Q: The target is an L-asparaginase N-terminal domain-containing protein: MDKSHRSQSFSAIENSHGEERDEKLKQDDDQSRAIMLIQTGGTIDKDYPRSIGGYAFEIGSSAAQSILERMNLAMPVEYGSVFRKDSQEINDWDRELLSQVCQASTQSRILITHGTDSMIDTAAYLAKKRLPKTIILTGAFRPEKFKDSDADFNVGVAIGALQTIQIHDVFVAMNGRVYWWNEVTRNQETGQFICKLK

The starting binder is a nanobody: QGQLVESGGGLVQPGGSLRLSCADAGDVFGYLDMAWYRQAPGKERELVARITKDGSTNYADFVKGRFTISRDNAKSTLYLQMNSLKPEDTAMYYCARLWGASGKVQVILWGQGTRVTVSA

Where do they meet?

A: The target site spans a helix bearing W93, D94, L97, Q100 and V101, strands bearing M36 and E78 to S81, and nearby loops. The nanobody mainly uses CDR1 and CDR3. Numbering is sequential along each chain. Every structure and effect on binding here is computed, not measured.

Q: The first step changes the binder's Y to L at position 31, S to G at 102 and L to Y at 109. What happens?

A: Y31 hydrogen-bonds to target D94, S102 to target Y79, and L109 rests against target Q100. The variant is a far poorer predicted binder. It has no reliable pose, so the cause is unclear.

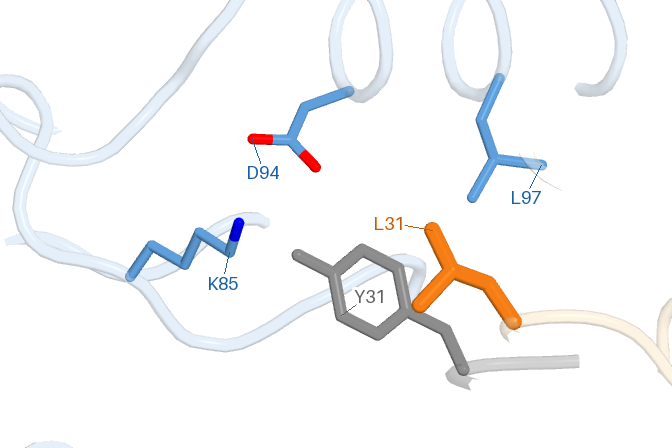
Y to L at 31 near target K85, D94 and L97, with the old side chain gray, the new orange and target residues blue. Throughout, dashed lines are the polar contacts of just the one model drawn; the description keeps to bonds found in a majority of the models.

Q: What about G to W at position 26?

A: G26 only grazes target W93. The mutation is expected to reduce affinity. Tryptophan reaches target W93, E96, L97 and Q100, but binder V28 loses its packing and Y31 its hydrogen bond, suggesting that the bulky ring displaces its neighbors.

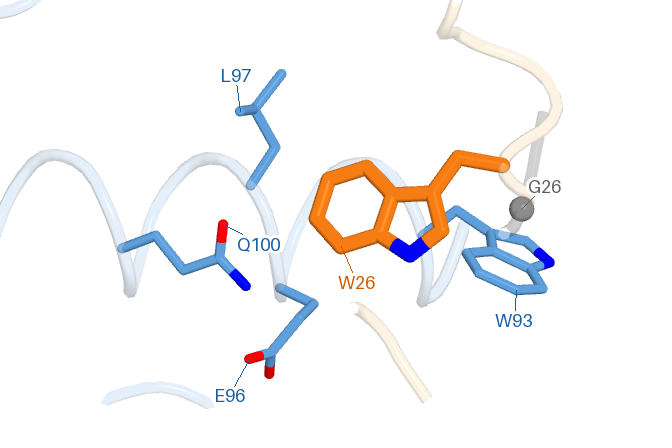
G to W at 26, with target W93, E96, L97 and Q100.

Q: And G to V at 26, W to L at 99 and I to S at 108?

A: G26 contributes little contact, but W99 lies against target M36, G80, S81, V82 and V101, and I108 against target Q100, V101 and A104. Predicted affinity falls sharply, and no dependable pose emerges. Shrinking two hydrophobic side chains probably leaves this surface poorly covered.

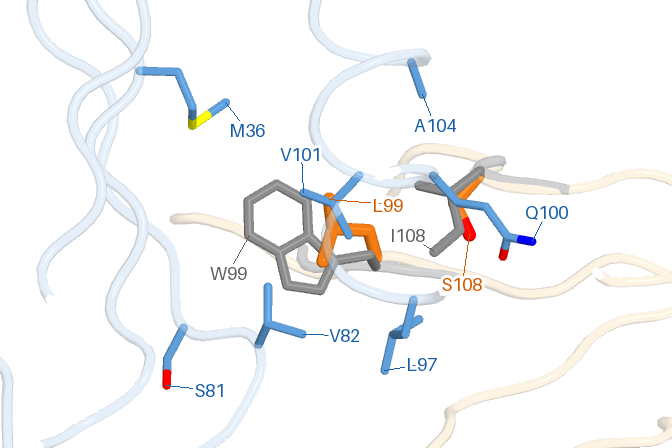
W to L at 99 and I to S at 108, overlaid on the earlier pose near target M36, V82 and V101.

Q: How about W to M at 99 with K to R at 104?

A: Besides packing, W99 hydrogen-bonds to the backbone of target S81, while K104 forms a salt bridge with target E78. This is a much poorer predicted binder, with no trustworthy placement. Arginine keeps the charge, so the lost tryptophan is the likelier cause, though neither mutation is isolated.

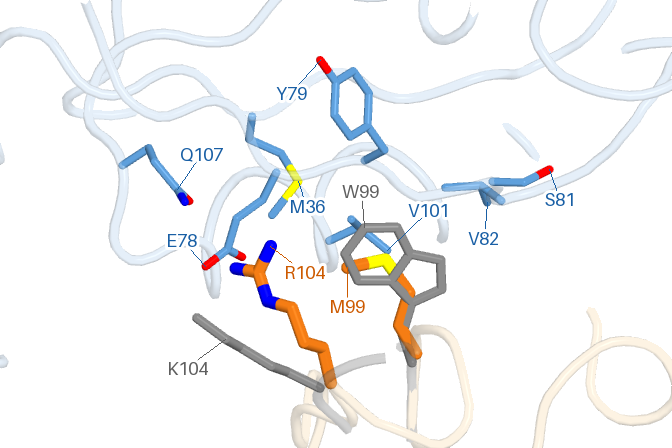
W to M at 99 and K to R at 104, overlaid on the earlier pose near target M36, E78 and S81.

Q: What of V to F at 28, Y to I at 31 and Q to K at 106?

A: V28 touches target W93, Y31 bonds to target D94, and Q106 skims target A104 and S105. Together the mutations are expected to reduce affinity. F28 adds contact with target L97, but I31 has no steady partner. K106 pairs with target E78 while binder K104 loses that bridge, so the added charge may gain nothing.

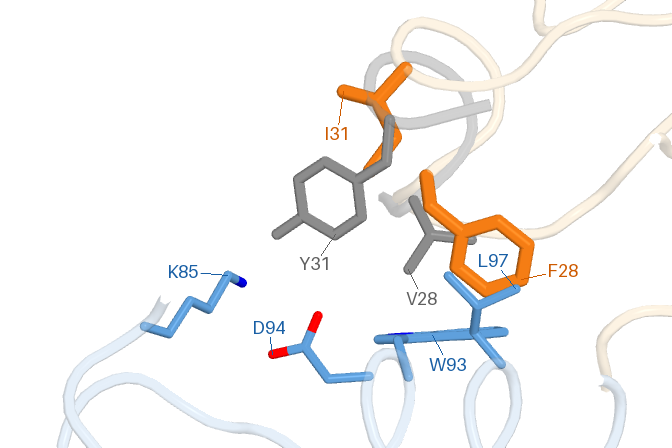
V to F at 28 and Y to I at 31, with target W93, D94 and L97.

Q: And W to F at 99 with K to E at 104?

A: W99 spans the target's strands and helix, and K104 pairs with target E78. Predicted binding is far poorer, with no reliable pose. Phenylalanine lacks tryptophan's hydrogen-bond donor, and glutamate would likely repel E78; either could matter.

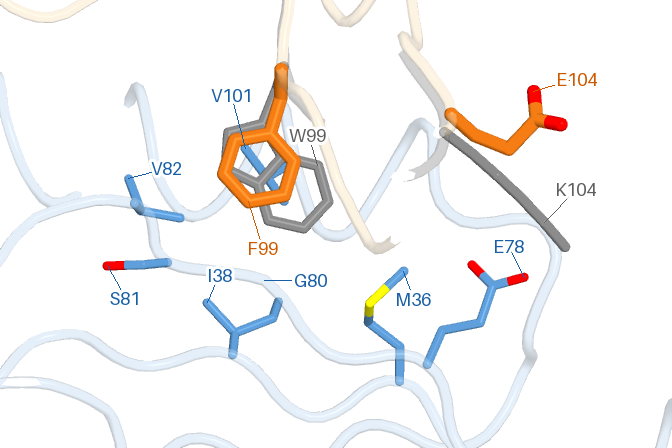
W to F at 99 and K to E at 104, overlaid on the earlier pose near target M36, E78 and S81.

Q: What does G to L at 26 do?

A: The best design so far is still the start, where G26 just brushes target W93. Predicted affinity is about the same, and glycine stays. Leucine meets target W93, E96 and L97, but binder D27 loses its hydrogen bond to target N91, perhaps cancelling the gain.

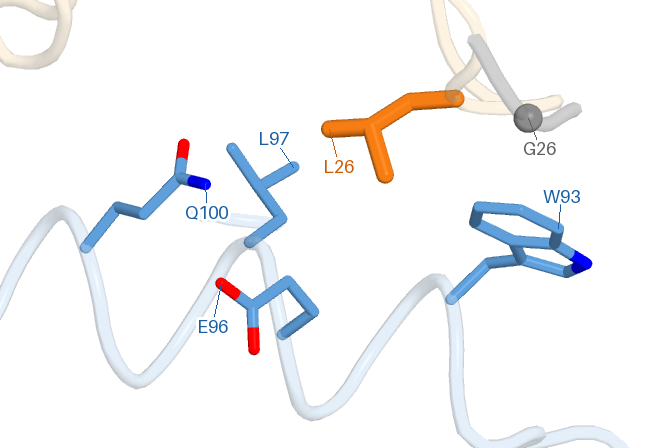
G to L at 26, with target W93, E96 and L97.

Q: Next, V to F at 28, S to G at 102 and I to V at 108?

A: V28 and I108 lean on the target helix, while S102 touches target E78 and bonds to the backbone of target Y79. The set is expected to reduce affinity greatly. F28 and V108 still pack, but G102 hardly reaches Y79, and binder D27 and Y31 lose their hydrogen bonds. Polar losses in both loops plausibly explain the drop.

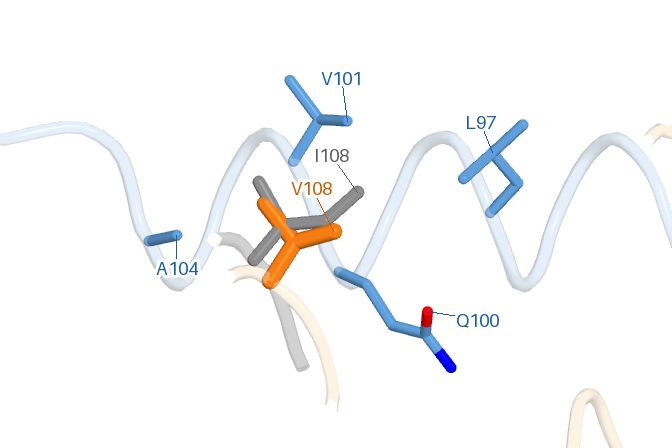
I to V at 108, with target Q100, V101 and A104.

Q: What about G to E at 100 with S to K at 102?

A: G100 grazes target G80, and S102 pairs backbone to backbone with target Y79. The result is a far poorer predicted binder that cannot be placed reliably. Two long, charged side chains may disrupt the close fit along the target strand.

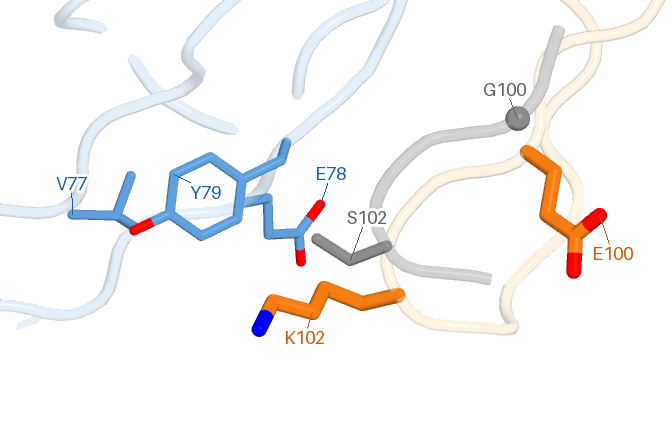
G to E at 100 and S to K at 102, overlaid on the earlier pose near target V77, E78 and Y79.

Q: And Y to R at 31?

A: Y31 hydrogen-bonds to target D94. This mutation is expected to enhance affinity and gives the best design so far. Arginine forms a salt bridge with D94, which apparently outweighs the like charge of target K85 nearby.

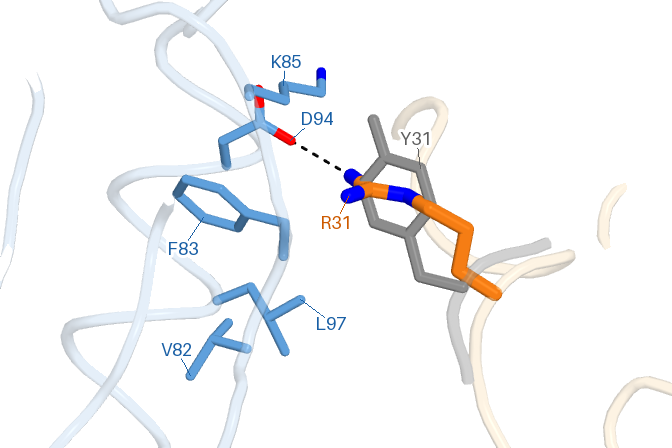
Y to R at 31, with target K85, D94 and L97.

Q: From there, what about G to S at 100, V to T at 105 and Q to S at 106?

A: G100 and Q106 only skim the target, and V105 has no steady contact. The variant is a better predicted binder, and all three mutations carry forward. S100 still just grazes target G80, and the other two have no steady partner, so the contacts do not explain the gain.

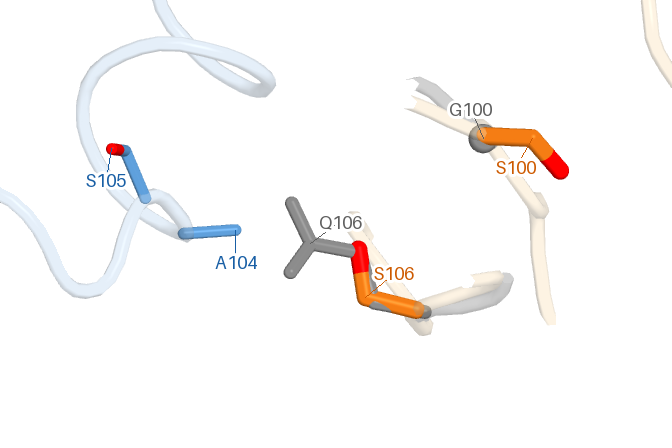
G to S at 100 and Q to S at 106, with target A104 and S105.

Q: How does V to L at 28 with K to R at 104 fare?

A: V28 now lies against target W93 and L97, and K104 both packs and forms a salt bridge with target E78. The pair makes a poorer predicted binder and is dropped. L28 keeps both contacts and R104 the bridge, but the packing on E78 and binder D27's bond to target N91 disappear, which may account for it.

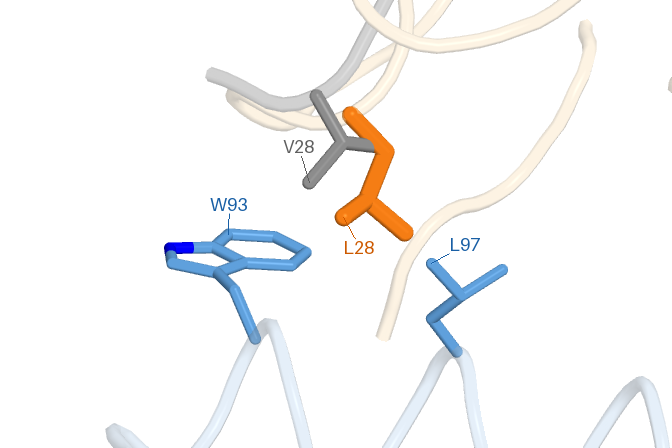
V to L at 28 near target W93 and L97, with the old binder overlaid on the new pose.

Q: And G to S at 30 with S to T at 100?

A: G30 has no steady target contact, and S100 brushes target G80. This step is expected to enhance affinity, so both mutations join the best design so far. Contacts are unchanged; the new residues might steady their loops, but that is conjecture.

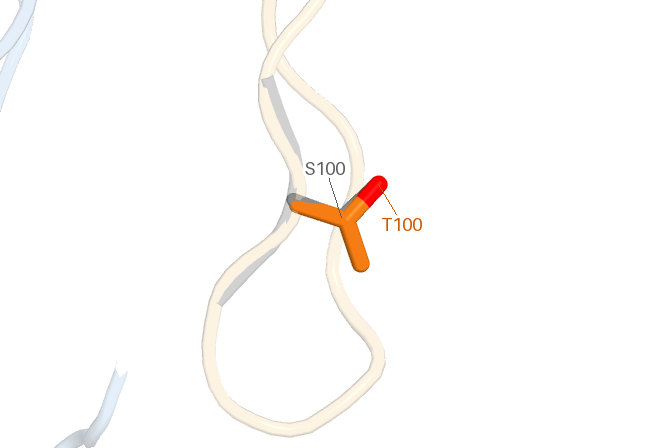
S to T at 100, with no target residue close enough to draw.

Q: What about D to L at 27?

A: D27 hydrogen-bonds to target N91 and touches target W93, close to the like charge of target D94. The variant is a far poorer predicted binder and is set aside. Leucine keeps the W93 contact but cannot make the bond, and binder I108 loses contact with target Q100. The bond probably matters, but not alone, since leucine at 26 loses it at no net cost.

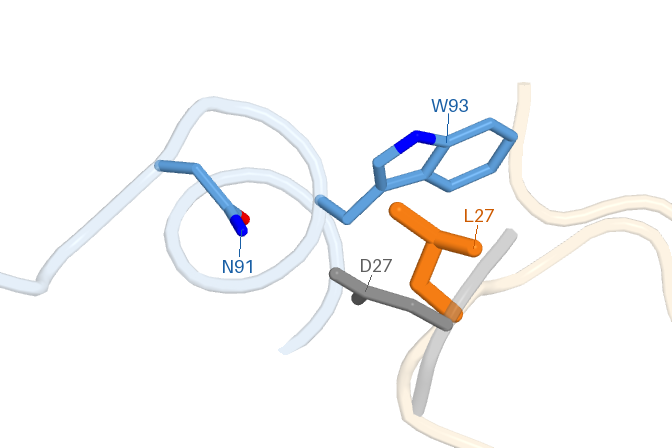
D to L at 27, with target N91 and W93.

Q: And I to V at 108 by itself?

A: I108 sits against target Q100, V101 and A104. Predicted affinity is essentially unchanged, and isoleucine stays. Valine keeps the same contacts, suggesting that the earlier drop involving it owes more to the mutations at 28 and 102.

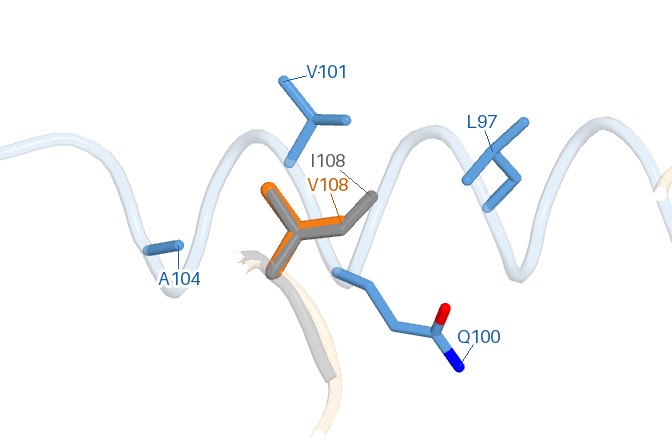
I to V at 108, with target L97, Q100, V101 and A104.

Q: Which design is best overall?

A: The one carrying S30, R31, T100, T105 and S106, a far better predicted binder than the start, with a confidently modelled interface: QGQLVESGGGLVQPGGSLRLSCADAGDVFSRLDMAWYRQAPGKERELVARITKDGSTNYADFVKGRFTISRDNAKSTLYLQMNSLKPEDTAMYYCARLWTASGKTSVILWGQGTRVTVSA

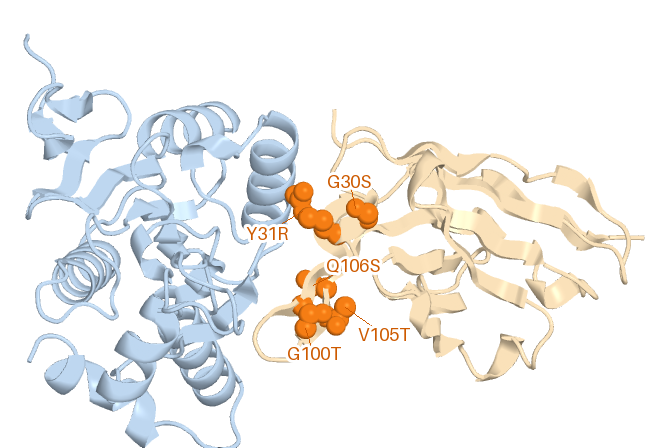
The final complex, target pale blue and binder pale orange, with side chains that differ from the start as orange spheres.

Q: What does this target want from a binder?

A: In CDR1, the predictions favor aspartate at 27 bonding to target N91, valine at 28 against target W93 and L97, and arginine at 31 pairing with target D94.

In CDR3, they favor tryptophan at 99 between target M36, V82 and V101, serine at 102 along target Y79, and lysine at 104 beside target E78, though these three are only ever mutated alongside other positions. Isoleucine or valine suits 108. Small polar residues at 30, 100, 105 and 106 are favored in combination, despite making little contact.

The predictions argue against tryptophan at 26, leucine at 27, and combinations that shrink 99 or put charges at 100 and 102. Extra packing brings no predicted gain here when it costs existing hydrogen bonds.